# Replacements in a minibinder against phosphopantetheine adenylyltransferase

The target was phosphopantetheine adenylyltransferase from Alkalicoccobacillus.

Target sequence: MMSLAVFPGSFDPITLGHLDILSRASTVFDEVRILLVHNSRKQTLFTVEERLQQIKEAVAHLPKVTVDSHEGLTIQYVTDHQGQAMIRGLRGTKDFEYEMQVAAINRKFNPNVETLFLATSGEFAFISSTIVKEAAKYKQALHELVPASVIQPLQDKF

Starting binder sequence: MSEDEKVERMEEILARHYPGAAEDYSDAEIRALLDGIVERFENAEPREVEVDGERRLLRVFEDPDGFVISPGINELAEEVAEVLR

All structures and binding effects described here were computed, not measured.

## Round 1: P19E+F61H

In the binder, loop residue P19 had no stable target contact, while F61 in strand 3 rested against target Q101. The predicted effect of the two replacements was a looser hold on the target. Neither new residue kept a steady contact, and binder L14, A21 and I37 left target Y98, although binder H17 engaged it. Lost nonpolar packing was a plausible cause, and the starting design remained the parent sequence.

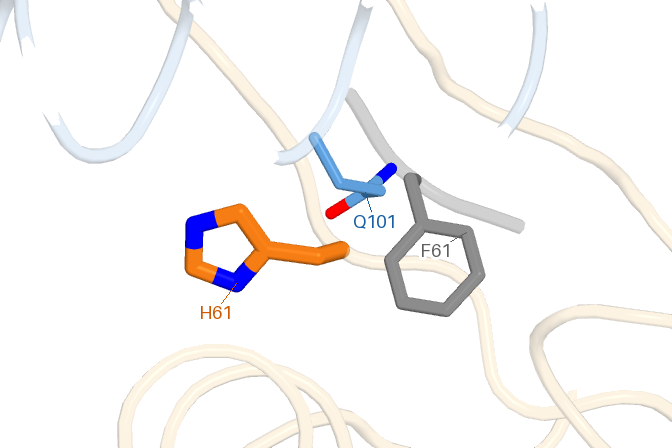
F61H beside target Q101, with the old side chain gray, the new one orange and target residues blue. Dashes in these pictures mark polar contacts in a single prediction; some don't hold up in repeat predictions, and the text doesn't count them.

## Round 2: L14I+R40H

L14 in binder helix 1 lay against target Y98; R40 in helix 2 hydrogen-bonded to target Q101 and leaned on I105. This variant was expected to bind far more weakly than the parent sequence. I14 only grazed Y98, and H40 made no lasting contact. Histidine probably lacked arginine's reach, though the altered branching at position 14 may also have mattered.

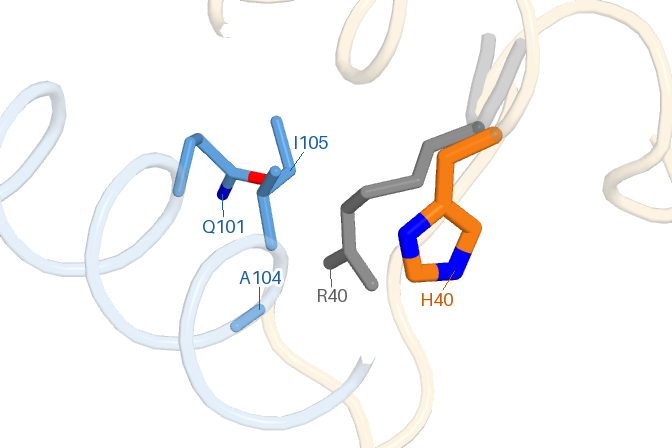
R40H with target Q101, A104 and I105.

## Round 3: A22S+I73H

Binder loop residue A22 had no steady partner, whereas I73 in helix 3 touched target E97 and Q101. Set against the parent sequence, the variant's predicted affinity came out far behind. S22 brushed target S10 and K42. H73 kept the old contacts and added target Y98, which lost binder L14, A21 and I37. The polar ring may have disturbed that nonpolar cluster.

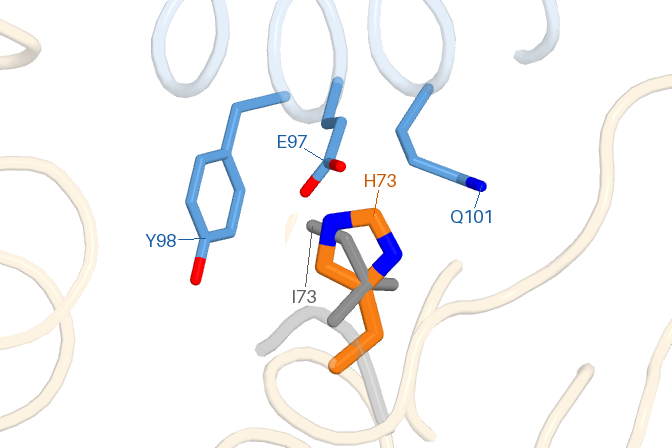
I73H with target E97, Y98 and Q101.

## Round 4: R40L+F67P

Binder R40 spanned target Q101 and I105, while F67 in strand 4 had no regular target contact. Computed affinity fell sharply relative to the parent sequence. L40 could not make arginine's hydrogen bond and merely skimmed the target, and P67 gained no contact. Proline, lacking a backbone NH, might also have distorted the strand.

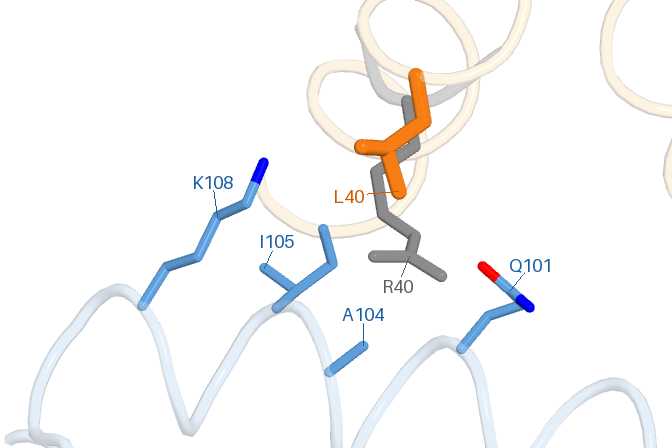
R40L with target Q101, A104, I105 and K108.

## Round 5: D27H+D63F

D27 in binder helix 2 lacked a stable partner, and D63 in strand 3 just reached target A104. The predicted effect was that binding became weaker. Yet H27 lay against target N39 and R41, hydrogen-bonding to the latter, and F63 covered target M100 and A104. These added contacts did not explain the loss.

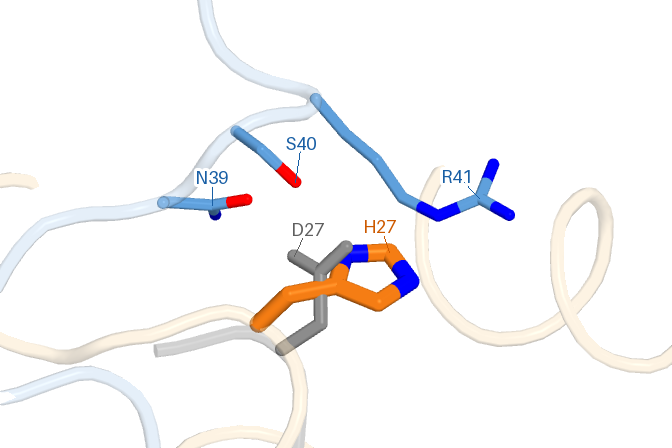
D27H with target N39, S40 and R41.

## Round 6: A22Q+D27Y

Neither A22 nor D27 of the binder engaged the target consistently. A22Q+D27Y was modelled as binding-neutral, and the parent sequence was retained. Q22 made a backbone hydrogen bond to target K42, and Y27 met target R41. Such gains may have been offset as binder L14, A21 and I37 withdrew from target Y98.

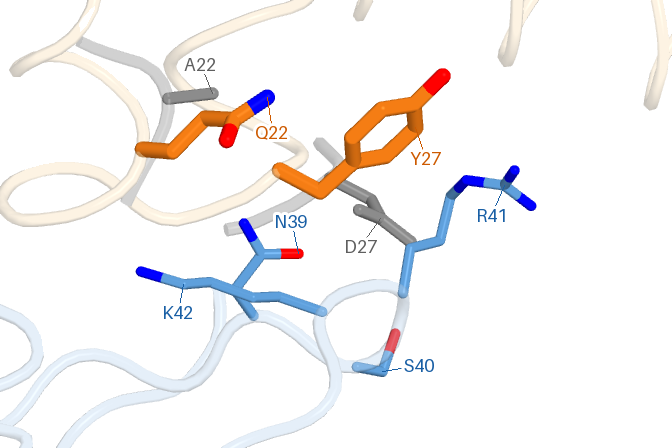
D27Y and A22Q with target N39, S40, R41 and K42.

## Round 7: L14F+Y25R

Binder L14 touched target Y98, while loop residue Y25 hydrogen-bonded to target R88 and lay against both R88 and V102. The predicted result of the change was a much looser hold. No reliable bound arrangement emerged, so new contacts could not be assigned. Arginine might have been repelled by R88, or phenylalanine might have crowded Y98.

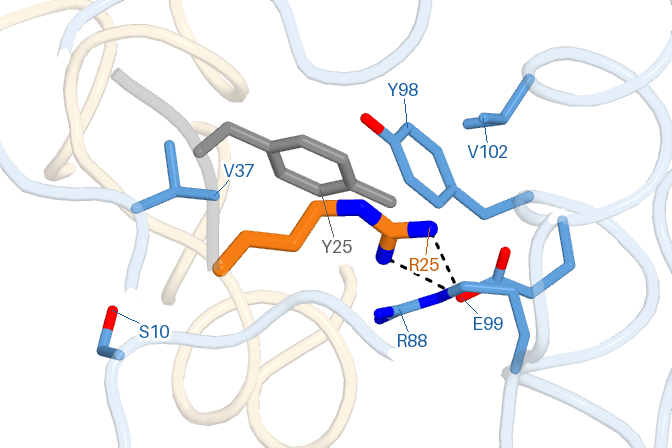
Y25R with target R88, Y98, E99 and V102.

## Round 8: E29H+I37L

In binder helix 2, E29 contacted target L73 and hydrogen-bonded to the backbone and side chain of T74; I37 touched target Y98 and Q101. Binding was expected to be weaker than that of the parent sequence. H29 preserved the glutamate's contacts, but L37 lost Y98 and binder F61 lost Q101. Poorer packing seemed the likelier cause, although neither replacement was tested alone.

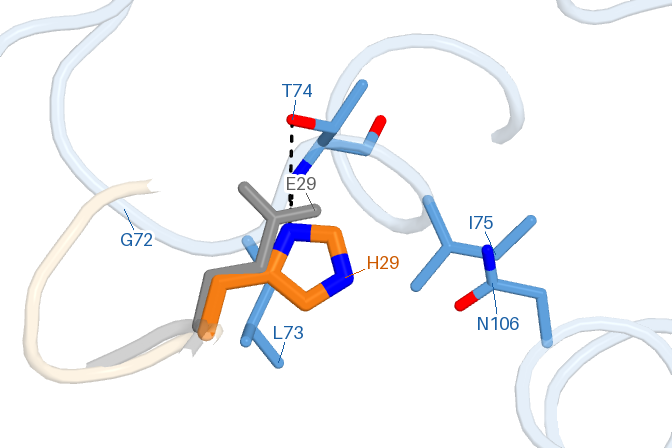
E29H with target G72, L73 and T74.

## Round 9: L33H+V68I

L33 in binder helix 2 sat against target V102 and I105, and V68 in strand 4 grazed target Q101. The variant's predicted affinity came out ahead, and it became the parent sequence. H33 kept V102 and hydrogen-bonded to target Y98, while I68 reached target M100. Binder Y25 and L76 also gained packing against target E99 and Y98, respectively. A polar partner for the tyrosine and a larger nonpolar neighbour for the methionine could both have helped.

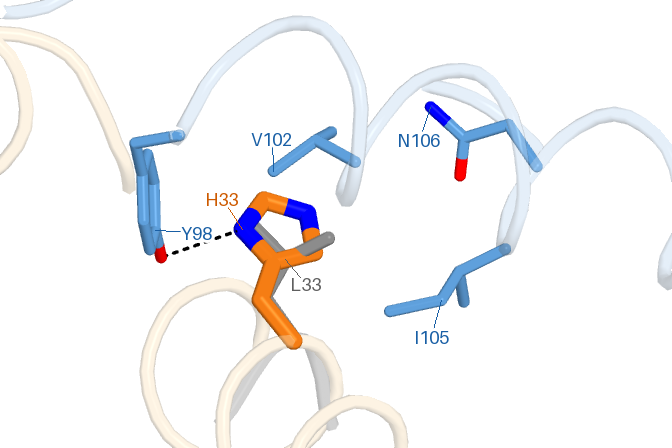
L33H with target Y98, V102, I105 and N106.

## Round 10: A21V+S26T

In the binder loop, A21 touched target Y98 and made a backbone hydrogen bond to D95; S26 hydrogen-bonded to the backbone of target G72. Computed affinity stayed level with the parent sequence, and the pair was not kept. V21 lay against D95 and Y98 without the hydrogen bond. T26 retained its bond and added target V37 and H38, while binder D27 lost target R41. Gains and losses apparently balanced.

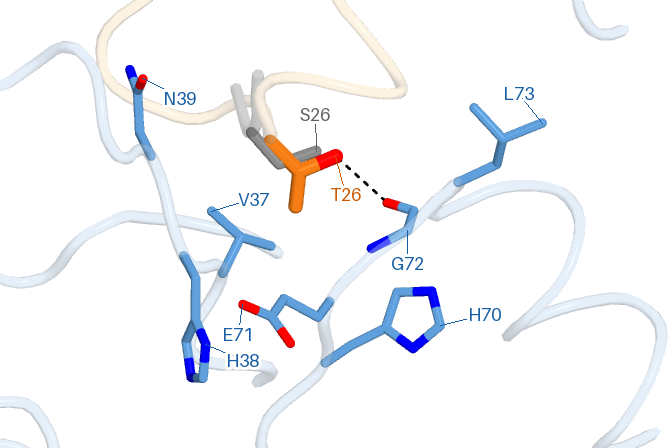
S26T with target V37, H38 and G72.

## Round 11: A22E+I37Y

Binder A22 lightly brushed target N39 and K42, and I37 rested on target Y98 and Q101. The likely effect, as modelled, was much weaker binding. E22 engaged K42, and Y37 added target I105 and a hydrogen bond to the Y98 backbone, but binder H33 lost its bond to Y98. The bulky ring may have displaced an interaction worth more than those it supplied.

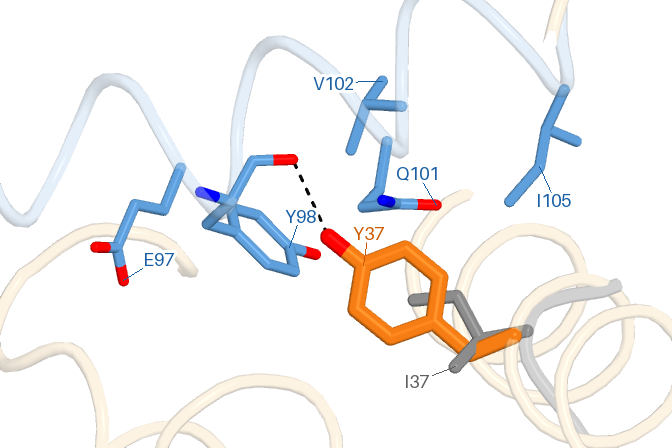
I37Y with target Y98, Q101 and I105.

## Round 12: P19I+E29D

Binder P19 scarcely reached target D95, while E29 touched target L73 and hydrogen-bonded to T74. P19I+E29D was a large predicted loss for binding. The variant could not be placed on the target with confidence, so contacts offered no explanation. Removing proline may have relaxed a loop shape needed for recognition.

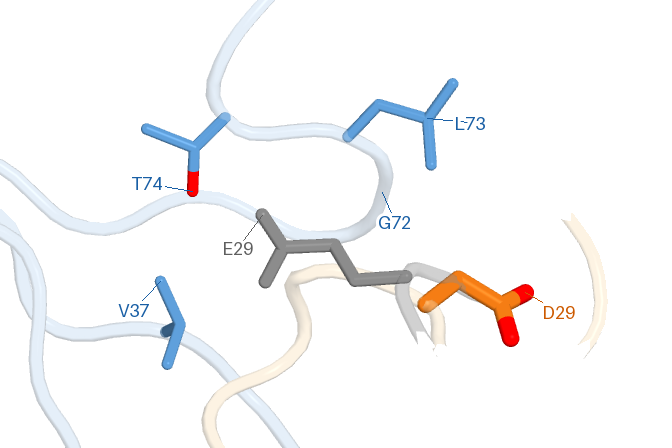
E29D, with the variant laid onto the earlier design's pose, beside target V37, G72, L73 and T74.

## Round 13: Y18K+R40L

Binder loop residue Y18 lay across target K94, D95 and Y98 and hydrogen-bonded to E97; R40 held target Q101 and I105. The computed effect on the binder's hold was a marked loosening. K18 formed salt bridges with D95 and E97, but L40 only grazed target K108, and binder H33 lost its bond to Y98. Charge pairing apparently could not make up for losing the aromatic ring and the arginine together.

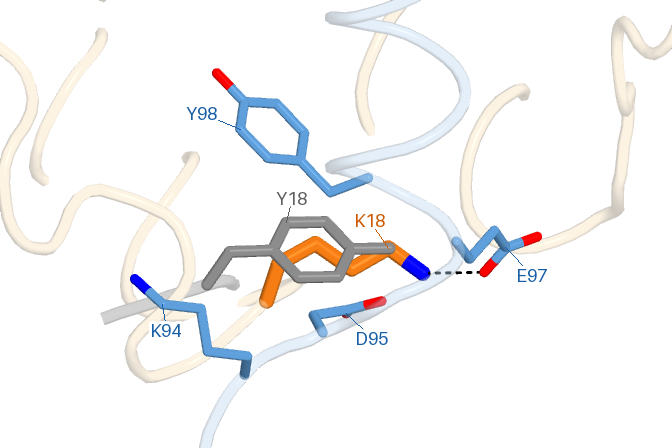
Y18K with target K94, D95, E97 and Y98.

## Round 14: S26T+E29D

Binder S26 bonded to the backbone of target G72, and E29 engaged target L73 and T74. This variant was expected to bind more strongly than the parent sequence, which it replaced. T26 kept the bond and nestled against target V37, E71 and G72. D29 preserved the T74 hydrogen bonds, binder A28 took up L73, and binder E39 paired with target K108.

An added methyl group and a shorter acid plausibly fitted this target loop more closely. Neither was isolated, but the result suggested that the loss in round 12 had depended on P19I.

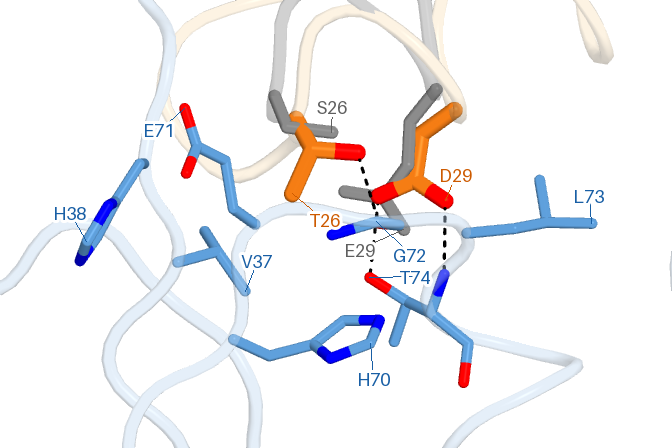
S26T and E29D with target V37, E71, G72, L73 and T74.

## Round 15: D24E+H33R

Binder loop residue D24 touched target G9 and hydrogen-bonded to S10; H33 bonded to target Y98 and touched V102. Predicted affinity came out behind that of the parent sequence. E24 formed a salt bridge with target R88 but approached the like-charged target E99. R33 lost the Y98 bond and came near R88, while binder Y25 lost its bonds to R88 and E99. Both longer side chains probably brought repulsion into this mixed-charge patch.

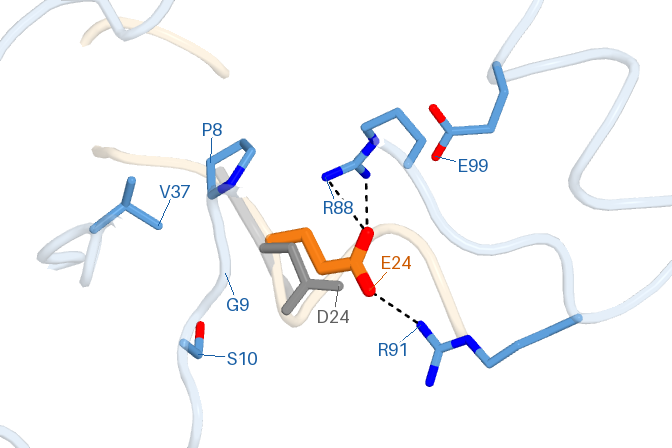
D24E with target G9, S10, R88 and E99.

## Round 16: D4E+H33L

D4 in binder helix 1 skimmed target R41, and H33 engaged target Y98 and V102. Modelled affinity fell relative to the parent sequence. E4 remained peripheral. L33 touched Y98 and V102 without a hydrogen bond, and binder Y25 and L76 lost the packing gained in round 9. This pointed to a real contribution from histidine, though an effect of D4E could not be excluded.

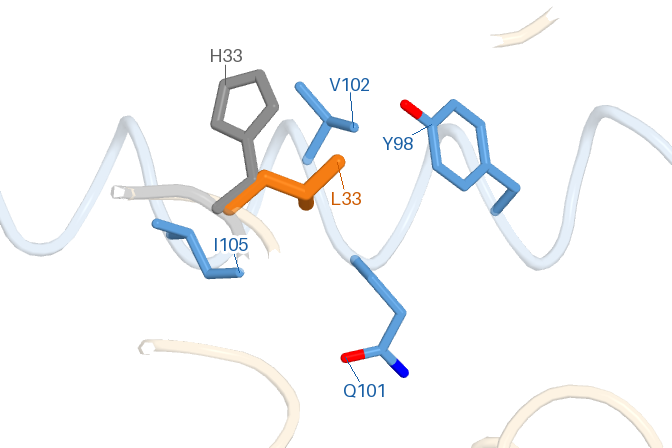
H33L with target Y98, Q101, V102 and I105.

## The resulting design: S26T+E29D+L33H+V68I

The best design came from round 14. It had a confidently modelled interface and was predicted to bind far better than the starting design.

Final binder sequence: MSEDEKVERMEEILARHYPGAAEDYTDADIRAHLDGIVERFENAEPREVEVDGERRLLRVFEDPDGFIISPGINELAEEVAEVLR

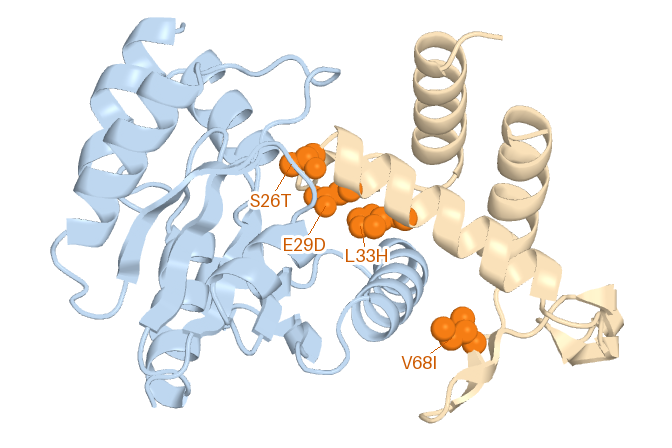
The whole final complex, with the target pale blue, the binder pale orange and side chains that differ from the start as orange spheres.

## What the predictions favored

The predictions favored surrounding target Y98 with nonpolar and aromatic side chains, supplied by binder L14, Y18, A21, I37 and L76, and offering it a hydrogen bond from H33. Along the same target helix, they favored a long hydrogen-bond donor at binder position 40 for target Q101, with hydrophobic residues at binder positions 61, 68 and 73 against target M100 and Q101.

Elsewhere, the preferred binder had short acids at positions 24 and 29 for target S10 and T74, tyrosine at 25 for target R88 and E99, and threonine at 26 for target G72.

The predictions disfavored variants that removed binder P19 or R40, altered the packing around target Y98, or put long charged side chains near target R88 and E99. Because replacements came in pairs, these individual preferences remained inferences, and extra contacts alone were a poor guide to predicted affinity.